# Swaps in a minibinder against phosphopantetheine adenylyltransferase

The starting design was an 86-residue minibinder that laid a strand and two helices against Bacteroidota phosphopantetheine adenylyltransferase, an enzyme of coenzyme A synthesis.

Target sequence: MQRIAVFPGSFDPITKGHYDVICRAAELFDHIIVAVGVNSNKTYMFSLEQRMEWIRKTFEKRSNISVDSYEGLTVNYCKKVNARFILRGLRNPADFEFEKAVAQTNRKLMPELDTVFLLTSSGHSYISSSIVRDVIRNGGDYTLLVPDAVRI

Starting binder: RRLSDEELERRYEASLARVSRALDRPDRGGRLVPVTALYRGPDGRLRLSQVFILREDDDGDDEEVYRRFREQYREFRERERELRRQ

Modelled complex:
């Protein structure tokens, strides 16, 4: 059976933290879908089309990584694409407390779904999209925080 | 400190096999399954990675899951720091 994992997120934009986790996981799964969740109640800095293009470009040399978008529950998307795994990065114990609650809810909705966590490198790969957006808003050098494909 | 390329490749393949077994057997190892793995970076070098697989098969004590996570997190970070010094 093929091991398909979904890495959900807003990716506004994709960061070096996301890049690190996804690249580490690429050797563990047959396929990873970087799944951009669309929530009509959220305001995004970048358009969906731009966010997806940055992801596609970032992973263009990796044949087992693709990008997609979805609305609604992540578990319903996982069912649609036959993914048994959700992939998440963790920086610290506080991240685990939050992520465990999310994973528990998802498993109640889809019992065959497992959540797999990869612990990030300390200090380098935990950069959040909100930090990147804040640096951009204040005119800082955001290119230090994102993959090479992410250029405004 | 240095292993032959063949020894490194064997350790890498064993690491992948351990993760594969854990991914295929969700009930094994209780509610939280830690796996220390190797991954190959873009520079071709092997690095340590810590994987956790969360299971929800029992009505168990969430405190035990958090305790196990904290123990494995601390052990991995200590090992990571030691390797960085080399």

The binder's second strand paired backbone to backbone with target Thr115, Phe117 and Leu119. Its first helix rested against target Leu28, Phe29 and Phe85, while its second covered target Pro93, Phe96 and Lys100. All structures here were modeled, so every effect on binding is a prediction, not a measurement.

## Round 1: Leu54 to Met, Asp62 to Asn, Arg77 to Asp

On the binder's second strand, Leu54 touched target Lys100 and Phe117 and paired with Thr115. In the binder's second helix, Asp62 formed a salt bridge with target Lys100, and Arg77 hydrogen-bonded to the target backbone at Arg91 and Thr120.

These swaps were expected to hurt badly and were dropped. Met54 lost the backbone pairing, Asn62 the salt bridge and Asp77 all steady contact. Any of these losses could have contributed.

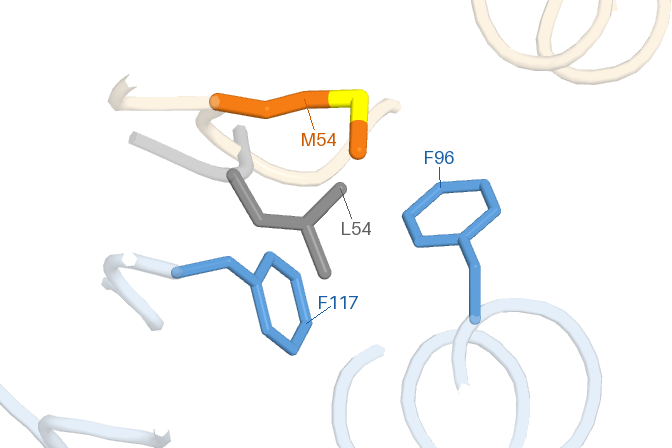
Leu54 to Met near target Phe96 and Phe117 (blue), with the old side chain gray, the new one orange and the old binder overlaid on the new pose. Here and below, any dashes link polar atoms that lie close in one sampled model; a bond that most other predictions lack is treated as absent in the text.

## Round 2: Leu54 to Phe, Arg84 to Glu

Binder Leu54 again lay against target Lys100 and Phe117, while Arg84, near the binder's end, grazed target Ser122.

The pair was expected to help, giving a new best design so far. Phe54 kept the backbone pairing and also reached target Ala103 and Gln104, while Glu84 made no lasting contact. The larger ring probably filled the space better, though neither swap was tested alone.

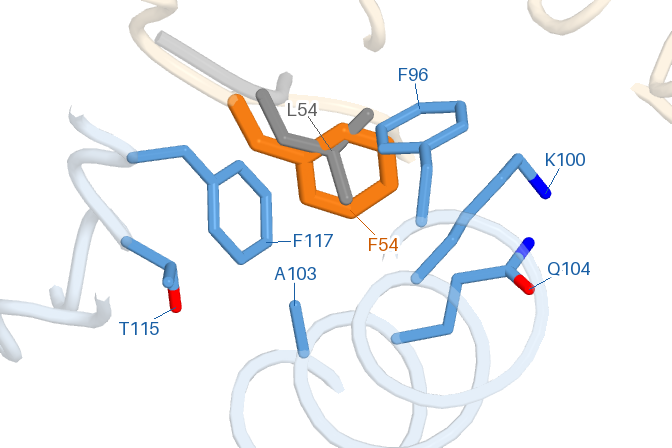
Leu54 to Phe among target Phe96, Lys100, Ala103, Gln104, Thr115 and Phe117.

## Round 3: Tyr12 to Arg, Glu56 to Pro, Val65 to Ile

In the binder, first-helix Tyr12 hydrogen-bonded to target Glu27, loop residue Glu56 paired with target Lys100, and second-helix Val65 touched target Phe96 and Lys100.

Predicted binding barely moved, so nothing was kept. Arg12 formed a salt bridge with target Glu27, while Pro56 traded one for packing against target Gln104 and Arg107. Gains and losses may have canceled.

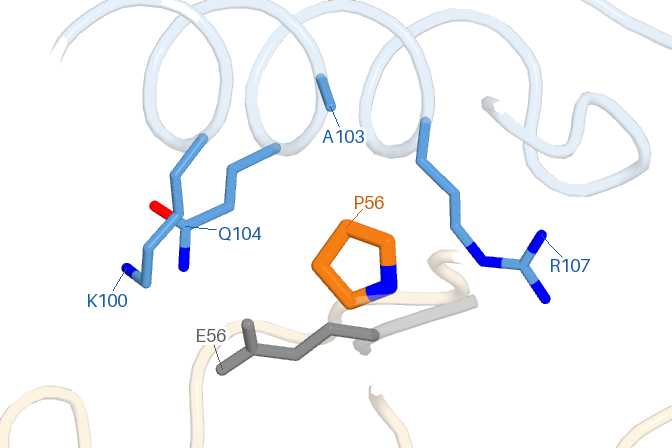
Glu56 to Pro near target Lys100, Ala103, Gln104 and Arg107.

## Round 4: Ser49 to Thr, Val65 to Ile

Ser49, on the binder's second strand, brushed target Arg24 and Leu118. Binder Val65 met target Phe96 and Lys100.

The swaps were expected to make little difference and were set aside. Thr49 hydrogen-bonded to target Arg24 and Ile65 kept valine's partners, so the extra carbons apparently added little.

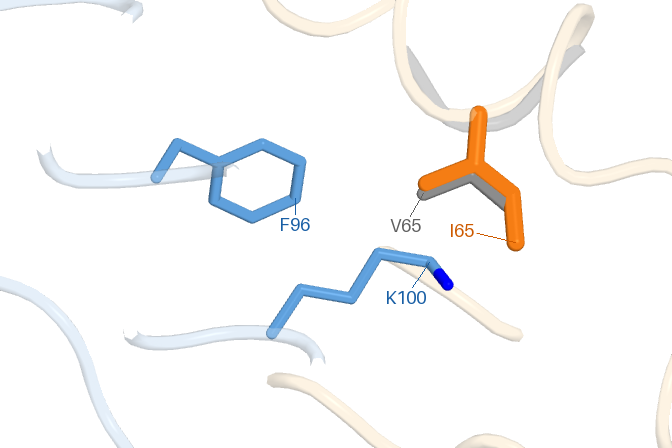
Val65 to Ile beside target Phe96 and Lys100.

## Round 5: Asp27 to Leu, Leu48 to Arg, Asp62 to His

Binder loop residue Asp27 had no steady target partner. The backbone of binder Leu48 hydrogen-bonded to target Arg24, and binder Asp62 paired with target Lys100.

This combination was expected to hurt. Arg48 lost contact, and His62 offered hydrogen bonds to target Lys100 and Gln104 instead of a salt bridge. Losing that attraction, or adding positive charge near target Arg24, may have been responsible.

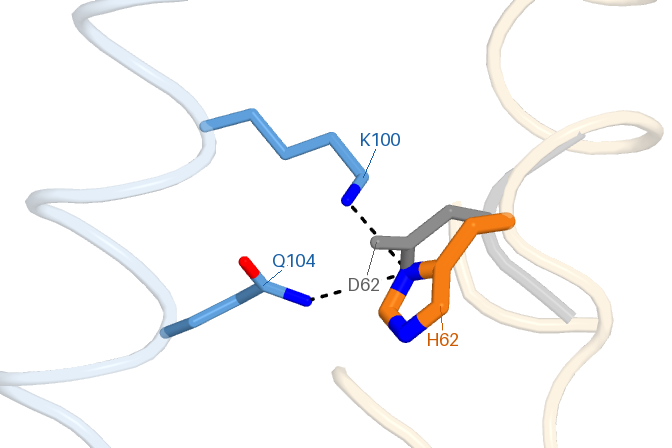
Asp62 to His beside target Lys100 and Gln104.

## Round 6: Asp58 to Glu, Tyr66 to Ser

Binder loop residue Asp58 formed a salt bridge with target Lys108. Tyr66, in the binder's second helix, covered target Phe96, Glu97 and Lys100.

The expected effect was neutral, and the best design so far stood. Glu58 lost the bridge, while Ser66 hydrogen-bonded to target Glu97 and Lys100, perhaps compensating for the missing ring.

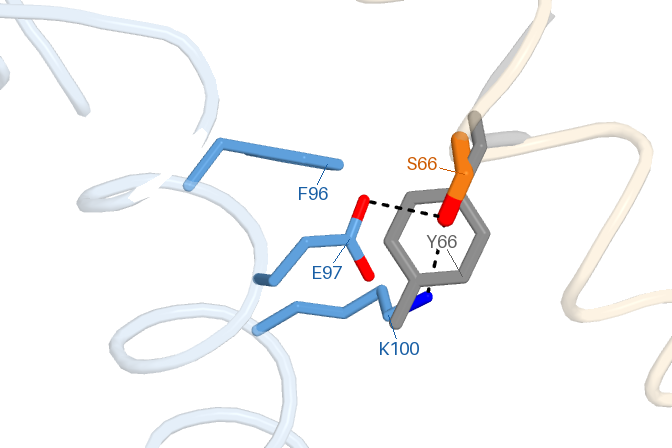
Tyr66 to Ser near target Phe96, Glu97 and Lys100.

## Round 7: Leu23 to Tyr, Asp27 to Gln, Asp62 to Lys

Leu23, in the binder's first helix, nestled against target Arg3, Phe29 and Phe85. Binder Asp27 lacked a partner, and Asp62 paired with target Lys100.

Together the swaps were expected to hurt. Tyr23 retained its neighbors and bonded to the backbone of target Leu28, but Lys62 hardly reached target Lys100, plausibly because like charges repel.

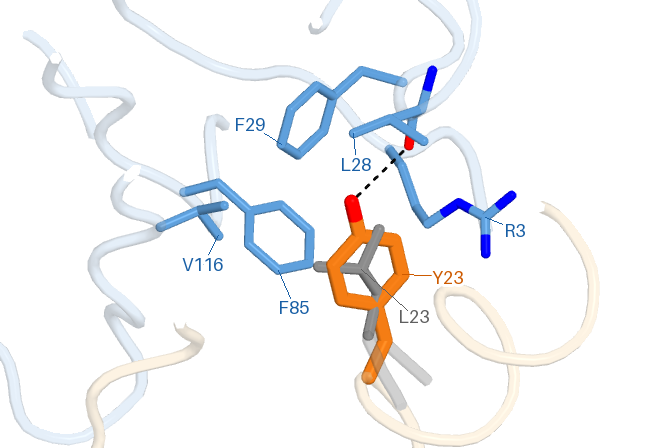
Leu23 to Tyr among target Arg3, Leu28, Phe29, Phe85 and Val116.

## Round 8: Glu56 to Pro, Asp58 to Glu, Tyr66 to Ser

Binder Glu56 and Asp58 formed salt bridges with target Lys100 and Lys108, respectively. Binder Tyr66 lay over target Phe96, Glu97 and Lys100.

This set was expected to help, and all three swaps were carried forward. Pro56 rested against target Gln104 and Arg107, Glu58 held its bridge, and Ser66 bonded to target Glu97 and Lys100. Only proline distinguished this design from round 6, yet round 3 had included it without gain. It may have steadied the loop in a way that depended on the accompanying swaps.

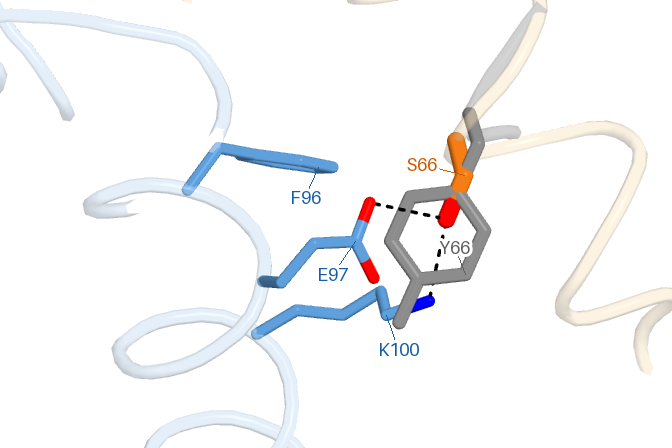
Tyr66 to Ser beside target Phe96, Glu97 and Lys100.

## Round 9: Asp62 to Val, Glu80 to Asn

Binder Asp62 now engaged both target Lys100 and Gln104. Farther along the same helix, Glu80 skimmed target Ser121 and Ser122.

Replacing them was expected to hurt. Val62 still touched target Lys100 but lost the salt bridge and the bond to Gln104, probably a greater cost than Asn80 losing a faint contact.

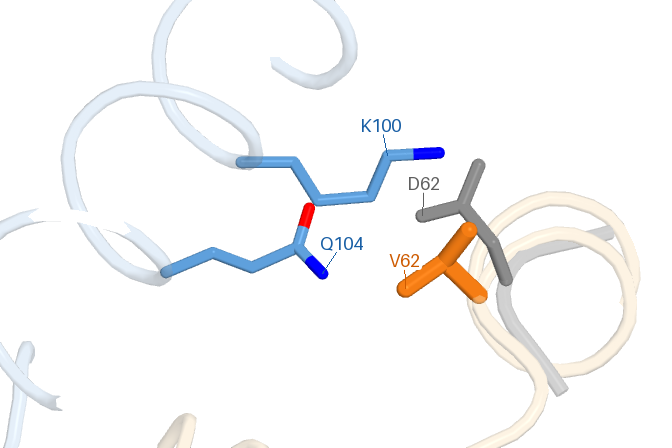
Asp62 to Val near target Lys100 and Gln104.

## Round 10: Glu64 to Ala, Val65 to Ile

In the binder's second helix, Glu64 had no regular target contact, and Val65 touched target Phe96.

No real change was expected, and neither swap was kept. Ala64 stayed off the interface and Ile65 still met target Phe96, suggesting tolerant positions.

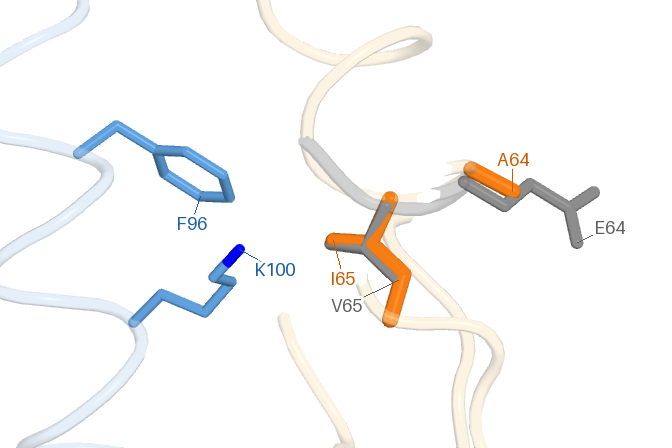
Val65 to Ile and Glu64 to Ala, with target Phe96 and Lys100.

## Round 11: Ser49 to Thr, Val65 to Ile

By now, binder Ser49 hydrogen-bonded to target Arg24, while binder Val65 leaned on target Phe96.

As in round 4, the pair was expected neither to help nor to hurt. Both replacements preserved those contacts, consistent with their similar chemistry.

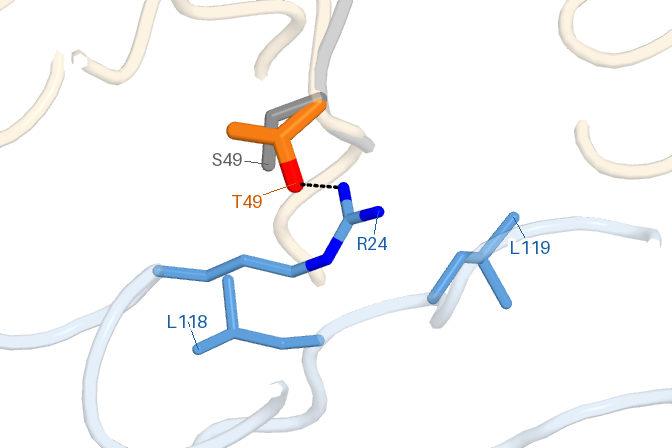
Ser49 to Thr near target Arg24, Leu118 and Leu119.

## Round 12: Val19 to Leu, Arg55 to Lys, Glu80 to Ser

In the binder, first-helix Val19 touched target Leu28, strand residue Arg55 formed a salt bridge with target Asp114, and Glu80 grazed target Ser121 and Ser122.

The trio was expected to hurt. Leu19 and Lys55 kept their partners, while Ser80 lost contact. A few contacts elsewhere also disappeared, but nothing clearly explained the result.

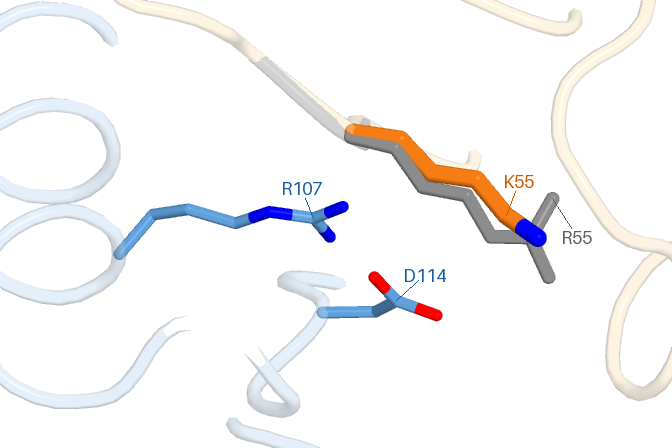
Arg55 to Lys beside target Arg107 and Asp114.

## Round 13: Val19 to Ile, Leu23 to Ala, Leu48 to Asp

Binder Val19 and Leu23 covered the hydrophobic patch around target Leu28, and the backbone of binder Leu48 bonded to target Arg24.

These swaps were expected to hurt severely. Ala23 reached only target Phe85, while Ile19 and Asp48 scarcely met their partners. Uncovering the patch was a plausible cause, though it was not isolated.

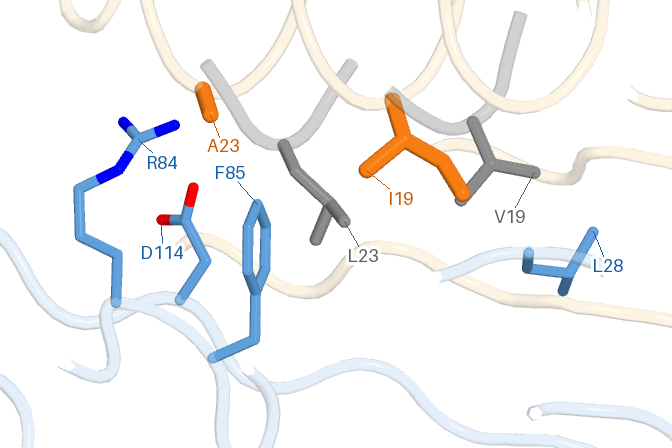
Leu23 to Ala and Val19 to Ile near target Leu28, Arg84, Phe85 and Asp114, with the old binder overlaid on the new pose.

## Round 14: Tyr12 to Arg, Glu75 to Arg

Binder Tyr12 hydrogen-bonded to target Glu27, while Glu75, in the binder's second helix, had no stable target partner.

Predicted binding stayed level, and the swaps were left behind. Arg75 remained unengaged, and Arg12 again formed a salt bridge with target Glu27, apparently worth about as much as the hydrogen bond.

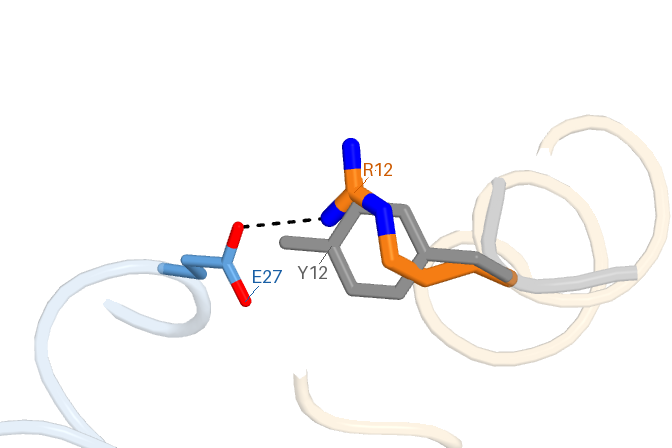
Tyr12 to Arg beside target Glu27.

## Round 15: Phe54 to Ser, Phe69 to Leu

Binder Phe54 sat among target Lys100, Ala103, Gln104 and Phe117. Phe69, in the binder's second helix, contacted target Leu90, Pro93, Phe96 and Leu119.

Removing both rings was expected to hurt greatly. Ser54 retained only its backbone pairing, and Leu69 reached just target Pro93 and Phe96. Lost hydrophobic packing at either site or both was the likely reason.

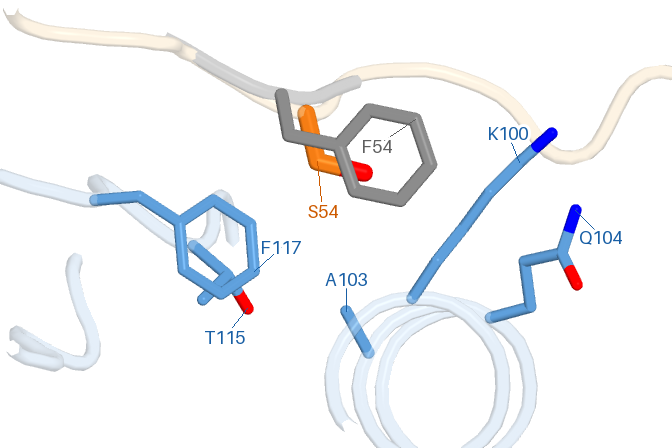
Phe54 to Ser among target Lys100, Ala103, Gln104, Thr115 and Phe117.

## Round 16: Phe76 to Leu, Arg77 to Ala

In the binder's second helix, Phe76 lay on target Leu119, and Arg77 bonded to the backbone of target Arg91 and Thr120.

The pair was expected to hurt a great deal. Leu76 still touched target Leu119, but Ala77 lost both bonds, and binder Tyr73 lost its bond to target Arg91. As in round 1, removing arginine's long reach may have loosened this end of the helix.

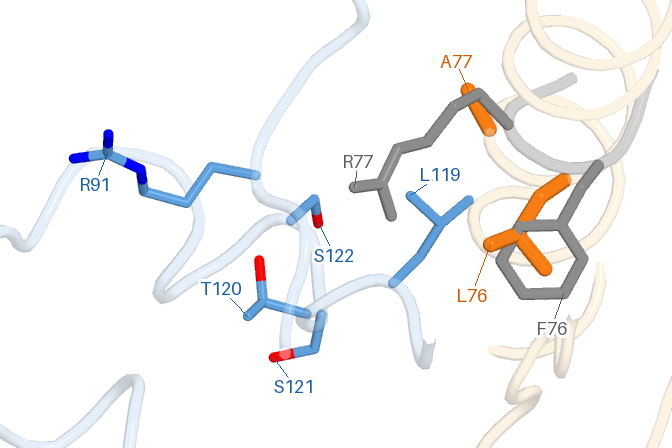
Arg77 to Ala and Phe76 to Leu near target Arg91 and Leu119 through Ser122.

## The final design

The best design overall came from round 8 and carried Leu54 to Phe, Glu56 to Pro, Asp58 to Glu, Tyr66 to Ser and Arg84 to Glu. Together these swaps were expected to help greatly relative to the start, and the interface was modeled with confidence.

Final binder: RRLSDEELERRYEASLARVSRALDRPDRGGRLVPVTALYRGPDGRLRLSQVFIFRPDEDGDDEEVSRRFREQYREFRERERELERQ

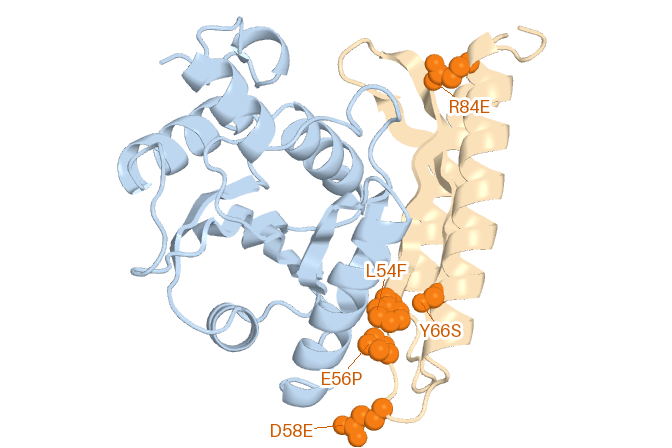
The final complex, with the target pale blue, the binder pale orange and side chains changed from the start as orange spheres.

## What this target wants from a binder

The predictions favored a strand paired with target Thr115 through Leu119 and flanked by hydrophobic side chains: phenylalanines at binder positions 54 and 69, and leucine at 23. They also favored binder Asp62 facing target Lys100, and binder Arg77 reaching the target backbone. Proline suited binder position 56 when accompanied by Glu58 and Ser66.

Binder positions 12, 49, 64, 65 and 75 tolerated the swaps tried. The predictions argued against shrinking the hydrophobic anchors, removing the charges at binder positions 62 and 77, or placing a charge at 48. Because swaps came in groups, each of these preferences remains an inference.